The target is the Peptidase M1 leukotriene A4 hydrolase/aminopeptidase C-terminal domain-containing protein from Tetrapoda.

Target sequence: MKPADELADLWSSSPLNMQDIGKMDVSSWKTYQMIYFLDQVLAKSPLPPGNVEELGKYYTKISEATNAELRLRWAQIVLKNDYQDHFSKVRDFLYCQVCEWEM

Starting minibinder sequence: HNYENGFLHFYVYKKVGGKPIMYAVDKKKNKKIYRVATFIVKPSGETEFIRKQFNSLSELKSFLSSIGVSLSDLKSSDAGESLAEVVLSEDDDD

Predicted starting complex, target first:
Amino acid sequence: MKPADELADLWSSSPLNMQDIGKMDVSSWKTYQMIYFLDQVLAKSPLPPGNVEELGKYYTKISEATNAELRLRWAQIVLKNDYQDHFSKVRDFLYCQVCEWEM
Amino acid sequence: HNYENGFLHFYVYKKVGGKPIMYAVDKKKNKKIYRVATFIVKPSGETEFIRKQFNSLSELKSFLSSIGVSLSDLKSSDAGESLAEVVLSEDDDD
Repeated sequence: MKPADELADLWSSSPLNMQDIGKMDVSSWKTYQMIYFLDQVLAKSPLPPGNVEELGKYYTKISEATNAELRLRWAQIVLKNDYQDHFSKVRDFLYCQVCEWEM
Repeated sequence: HNYENGFLHFYVYKKVGGKPIMYAVDKKKNKKIYRVATFIVKPSGETEFIRKQFNSLSELKSFLSSIGVSLSDLKSSDAGESLAEVVLSEDDDD
């Protein structure tokens, strides 16, 4: 089982097991590993209420990402989980997509 | 308005059939060029990212109507002016 699959399972649980989540160090993950993780989170969405909020607070490298592939997946997760606090980030991503069409 | 290459920028958030939809549309000032970026929820439950360009208002309206969005739903971030108002101000006859 890939570590990303296990971590996505942990974030899909209710209540969240933050001890087990904390044991999985993502600081060394490359972007493609993070993308795969987010794709697993998407596949499991909608998550239990509040889980996406906690995920976004825990991984600022995801919720505040500037990489377009990470921003795309975060936007999809936000919408699929109705995480309204971050709808402005979805809007800003969409503006970049139309505003910077030719880039 | 934030103009880049002479485009005006609009967005909408609304729920259609209970599902959130978020649209960004830009329009070339004084031209019939419209660019759309959106997320659409498919019947499978998957979310699809879409980017499309339209070169006529009628094509844009047809696309937006198919997903329950009107030109008046699309608001500028700065002035609150809708795409409907901008289109009317450019076409002052009918």

All structures and outcomes here are computed predictions, and real binding may differ.

## Design 1: S77D

The mutation S77D left computed binding about level with the starting design, which served as the first reference. S77, in a binder loop, had no stable contact with the target. The aspartate formed a salt bridge with target R91 and a hydrogen bond to target Y95. These brought no clear gain, perhaps because polar groups must give up water to pair. The mutation was not kept.

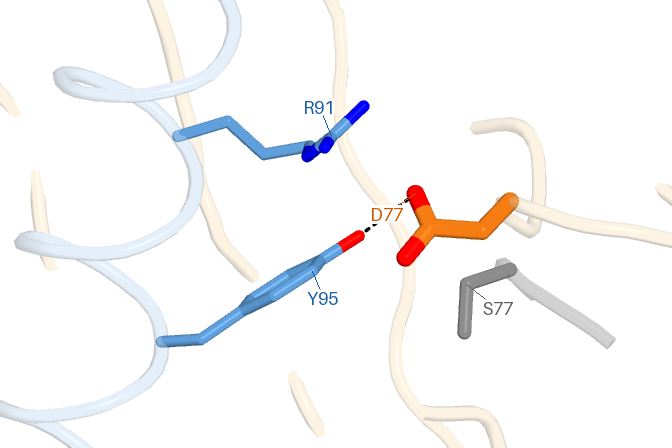
S77D beside target R91 and Y95, with the old side chain in gray, the new one in orange and target residues in blue. Only one of the repeated predictions is pictured each time, with dashes for its possible hydrogen bonds; only those that persist from model to model count as bonds in the text.

## Design 2: F39Y

Computed binding went down with F39Y. In the reference, F39 on the binder's third strand lay among the helical target residues L72, A75, Q76, L79, V90, F93 and L94. Tyrosine adds a hydroxyl that this mostly nonpolar patch may accommodate poorly, but the variant could not be placed reliably on the target, so its contacts were unknown. Phenylalanine stayed.

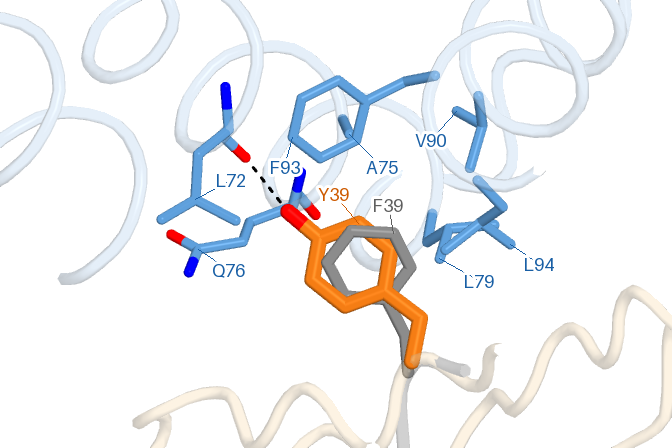
F39Y among target residues including L72, L79, F93 and L94.

## Design 3: A37G

A37G made little difference to computed binding. The alanine, on the third strand, only grazed target L94, Q97 and V98, and glycine kept just a faint touch on V98. Nearby, binder A24 lost contact with target Y95, binder D26 with target V98, and binder R35 lost its hydrogen bond to the V98 backbone. These interactions seemed dispensable here, but losing them gained nothing, and the reference stood.

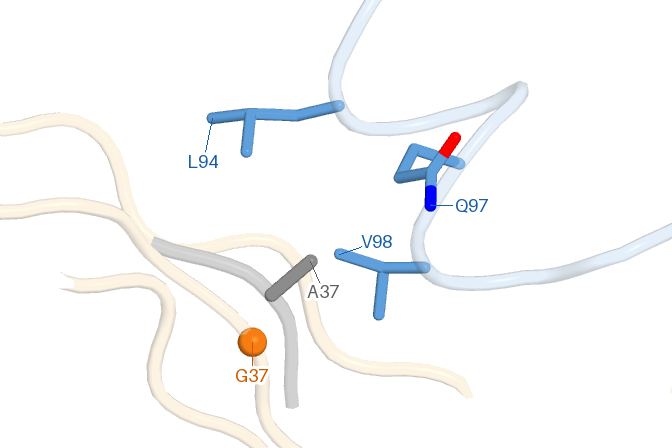
A37G with target L94, Q97 and V98.

## Design 4: Y13T

With Y13T, computed binding held steady. Both tyrosine and the much smaller threonine reached target F87 from the first strand. Binder P20 also gained contact with target D82 and F87, which may have made up for the missing ring. The mutation was not carried forward.

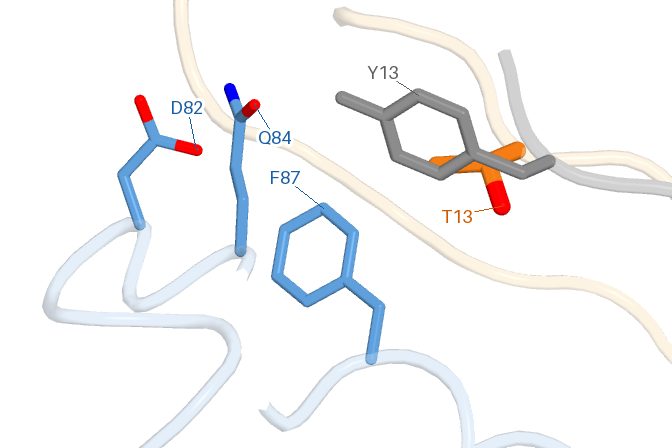
Y13T near target D82, Q84 and F87.

## Design 5: A24R/F49P

The pair A24R/F49P sent computed binding down. A24 on the second strand had rested against target L94 and Y95, while F49 on the fourth covered target L72, F93, L94 and Q97. No dependable bound arrangement emerged for the variant. Arginine could crowd a nonpolar contact, and proline both removes an aromatic ring and tends to disrupt a strand. Either could have been responsible, and both were dropped.

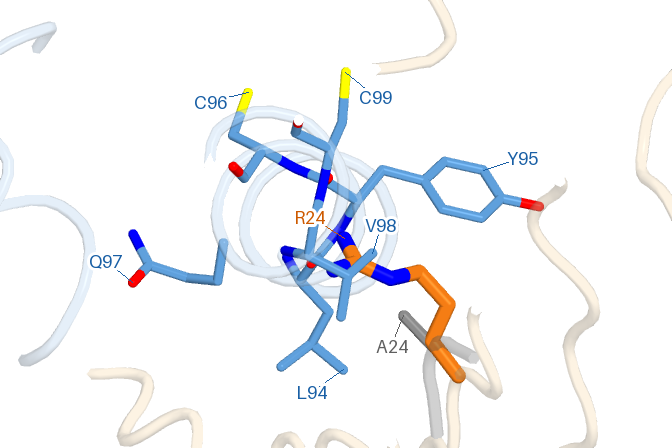
A24R near target L94, Y95 and V98, with the variant laid onto the earlier design's pose.

## Design 6: R35E

Computed binding also went down with R35E. From the third strand, arginine had hydrogen-bonded to the backbone of target V98 and lain against target W101. Glutamate is shorter, cannot donate that bond, and would bring negative charge near target E102. These explanations remained tentative because the variant's placement was uncertain. Arginine was retained.

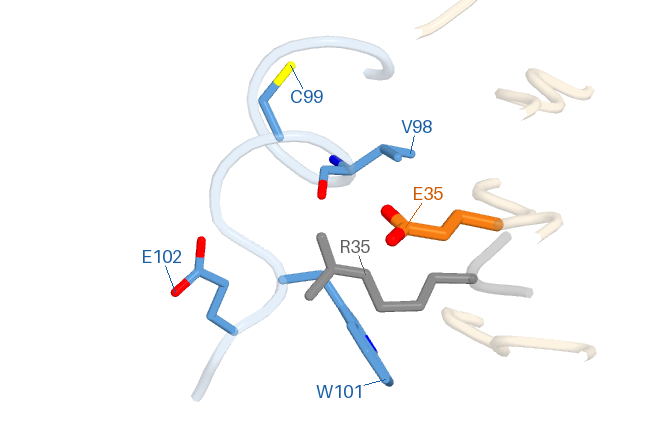
R35E with target V98, C99, W101 and E102.

## Design 7: P20K/Y23I

With P20K/Y23I, both on the second strand, computed binding went up sharply. P20 had simply leaned on target L79. Lysine hydrogen-bonded to the backbone of target L79 and K80 and formed a salt bridge with target D82. A flexible, positively charged side chain suits such a helix end, where backbone carbonyls lie near an acidic loop residue. Binder position 23 only brushed target L94, before and after.

Elsewhere, binder V41 and the backbone of binder G45 engaged target K80, while binder R35 lost its hydrogen bond to target V98. The contacts pointed toward the lysine, but neither mutation was tested alone. Both entered the new reference.

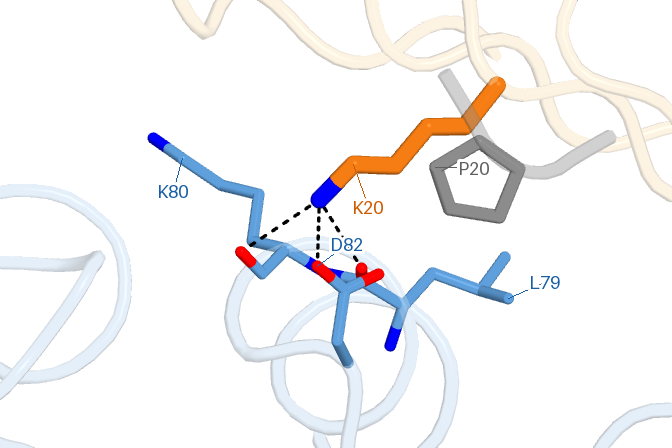
P20K beside target L79, K80 and D82.

## Design 8: H1N

H1N raised computed binding. The histidine at the binder's N-terminus had touched target C99 and hydrogen-bonded to its backbone, whereas asparagine made no lasting contact with the target. The contacts did not explain the improvement. H1N joined P20K/Y23I in the reference.

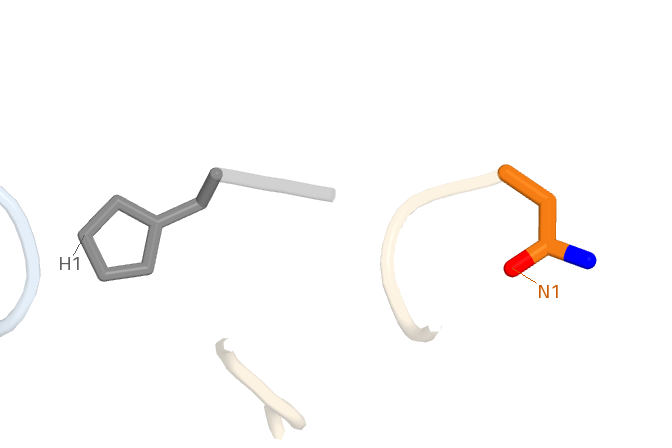
H1N, with the old binder laid onto the new pose and no target residue close enough to draw.

## Design 9: T47S

Computed binding fell with T47S. Threonine on the fourth strand had packed against target Q76, and serine made a hydrogen bond to that residue instead. Serine keeps the hydroxyl but lacks the methyl group, so the result suggested that a hydrogen bond alone could not replace the packing. Threonine's greater preference for strands may also have mattered, and it was kept.

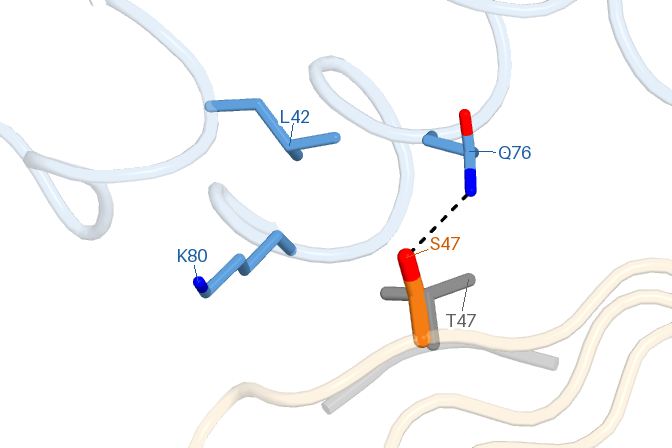
T47S with target L42, Q76 and K80.

## Design 10: D26A

After D26A, computed binding went up. This second-strand position contacted target V98 with either side chain, but alanine offered the valine a nonpolar partner in place of a charged one. A lower cost of shedding water was a plausible reason for the gain. Binder R51 also gained packing against target Q97. D26A became part of the reference.

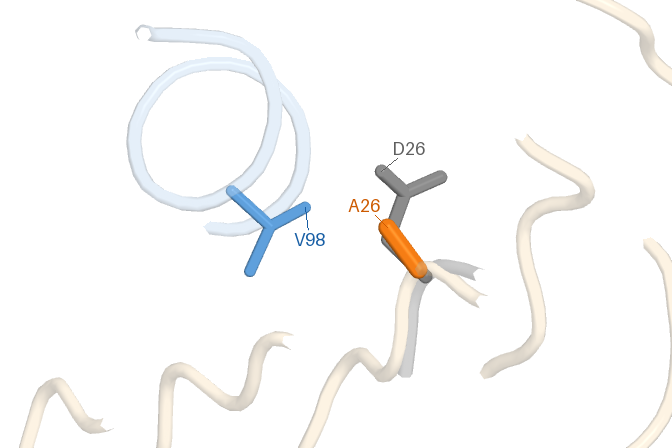
D26A beside target V98.

## Design 11: Y13I

Y13I brought computed binding down. In this reference, the first-strand tyrosine spanned target L79 and F87. Isoleucine reached only F87, although binder V41 gained contact with L79. Y13T had been tolerated in the starting design, where the tyrosine contacted only F87, so the ring may have mattered more once it also reached L79. Tyrosine remained.

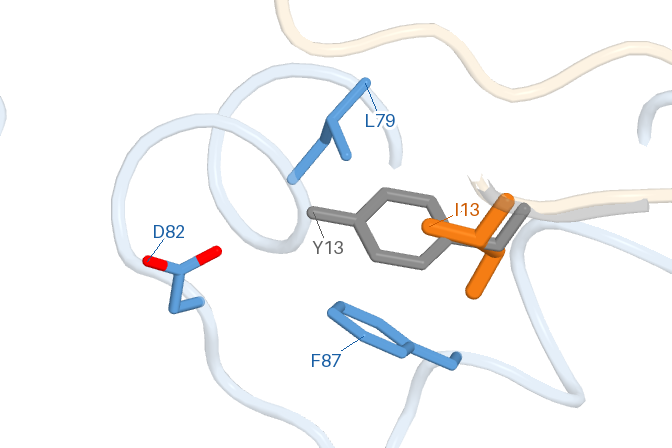
Y13I near target L79, D82 and F87.

## Design 12: A24L/V41N

Computed binding was essentially unchanged by A24L/V41N. Leucine on the second strand kept alanine's contacts with target L94 and Y95 and extended to V98. On the third strand, asparagine settled against target L79, where valine had only skimmed L79 and K80. Binder K20 gained packing on L79, but binder M22 lost it, and binder Y11 lost target Y95. Gains and losses may have cancelled, and neither mutation was kept.

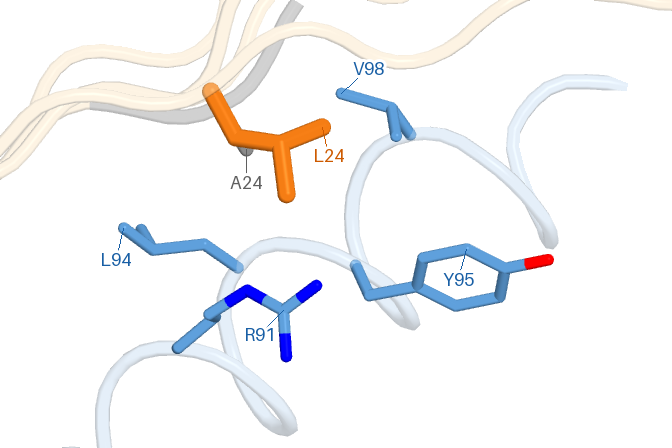
A24L with target R91, L94, Y95 and V98.

## Design 13: F10I

With F10I, computed binding went down. Neither side chain at this first-strand position made more than a glancing contact with target Y95. Elsewhere, binder Y11, K20 and A24 gained packing on target L94, L79 and V98, respectively, while binder F39 lost L79. The direct contacts did not explain the decline, though the ring may have supported the binder's own fold. The reference was unchanged.

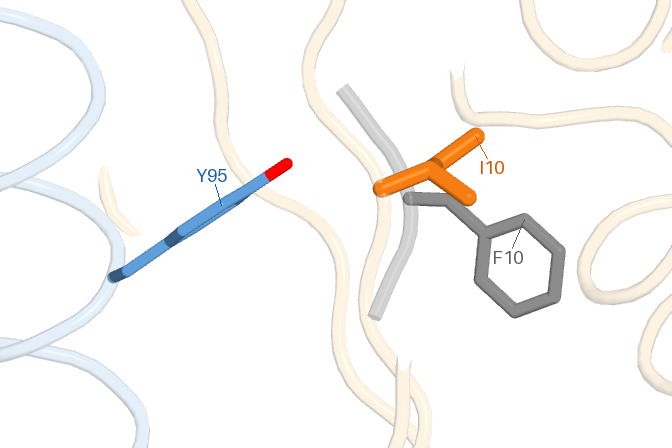
F10I near target Y95.

## Design 14: F39Y

Made in the current reference, F39Y drove computed binding far down. Tyrosine contacted the same target residues as phenylalanine and added a hydrogen bond to the backbone of target L72. Binder T47 gained a hydrogen bond to target Q76, but binder F49 lost contact with target F93. Fitting the hydroxyl into this nonpolar site probably cost more than the new bonds returned, consistent with the decline in design 2. The mutation was again discarded.

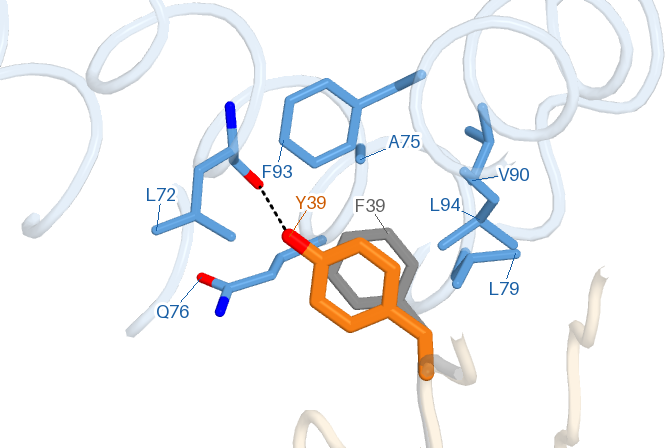
F39Y surrounded by target residues including L72, A75, Q76 and F93.

## Design 15: G45D

G45D left computed binding about where it was. This fourth-strand position hydrogen-bonded to target K80 through its backbone, and aspartate preserved that bond without adding a salt bridge. An interaction made by the main chain can survive a change of side chain, which probably explained the tolerance. Glycine was retained.

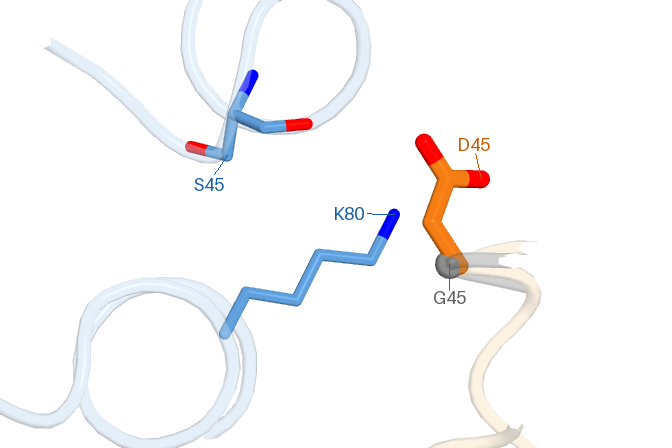
G45D with target S45 and K80.

## Design 16: V36A/A37L

Computed binding went down steeply with V36A/A37L. On the third strand, position 36 merely traded a faint contact with target V98 for one with W101. A37 had rested on target L94, and leucine spread further, over Q97, V98 and W101. Binder T47 gained a hydrogen bond to target Q76, but binder M22 lost target L94, and binder F49 lost target F93 and Q97.

The leucine may have pushed neighboring side chains off the target, or losing the valine may have destabilized the strand. The two effects could not be separated, and neither mutation was carried forward.

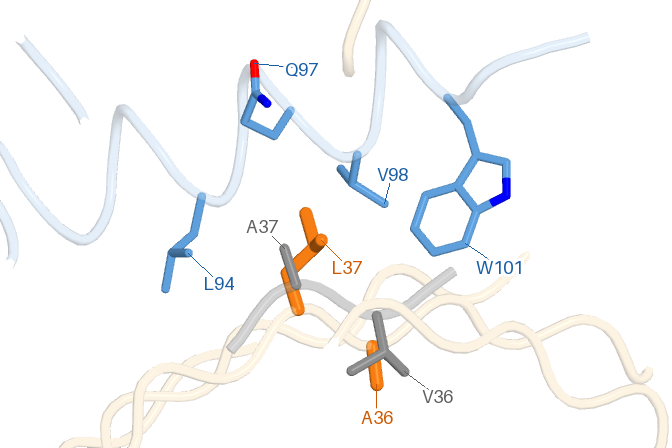
V36A/A37L beside target L94, Q97, V98 and W101.

## Design 17: F39I

F39I moved computed binding up. Isoleucine kept the contacts with target L72, A75, L79, F93 and L94 while giving up Q76 and V90. Around it, binder M22 gained packing on target R91, binder V41 on target L79, and binder T47 formed a hydrogen bond to target Q76. Unlike tyrosine, isoleucine is compact and wholly nonpolar, which may have let the surrounding sheet settle more favorably against the helices. This design became the reference.

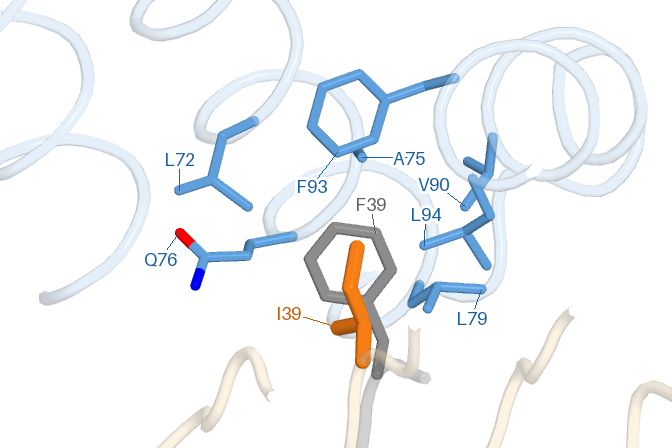
F39I among target residues including L72, A75, L79, F93 and L94.

## Design 18: M22Y

M22Y produced no clear change in computed binding. From the second strand, both methionine and tyrosine contacted target L79, F87, V90, R91 and L94. Tyrosine added a hydrogen bond to the F87 backbone, but covering the nonpolar surface seemed to matter more than that extra bond. Methionine stayed.

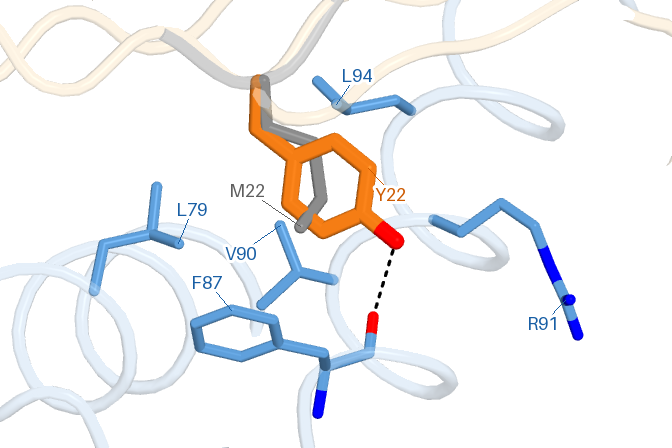
M22Y with target L79, F87, V90, R91 and L94.

## The best design and what the target favors

Design 17 was the best overall. It carried H1N/P20K/Y23I/D26A/F39I, and its computed binding was far above that of the starting design.

Final sequence: NNYENGFLHFYVYKKVGGKKIMIAVAKKKNKKIYRVATIIVKPSGETEFIRKQFNSLSELKSFLSSIGVSLSDLKSSDAGESLAEVVLSEDDDD

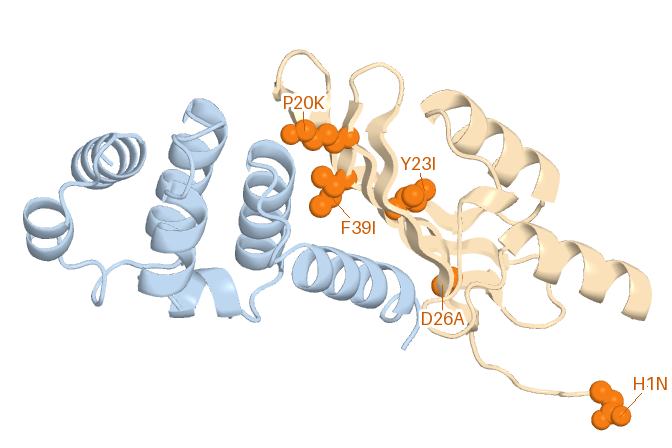
The final complex, with the target in pale blue, the binder in pale orange and side chains that differ from the start as orange spheres.

The predictions favored a binder sheet with a nonpolar face against target L72, L79, F87, F93 and L94. Binder positions 22, 39 and 49 formed its center. Position 39 did best with isoleucine, position 22 accepted methionine or tyrosine, and F49 lost contact with target F93 in both of the steepest declines. Alanine suited binder positions 24, 26 and 37, and did better than aspartate at 26, opposite target V98.

Around that center, the favored binder had K20 beside target D82 and the nearby backbone, introduced together with I23. It also kept Y13 across target L79 and F87, T47 against target Q76, and R35 and R51 alongside target W101. Asparagine was preferred at binder position 1 for no reason evident in the contacts.

The predictions argued against tyrosine at binder position 39, glutamate at 35, serine at 47 and isoleucine at 10 or 13, as well as the pairs A24R/F49P and V36A/A37L. Added hydrogen bonds or salt bridges did not reliably raise computed binding, and the favored designs preserved close nonpolar packing at the center while placing their polar interactions around the edge.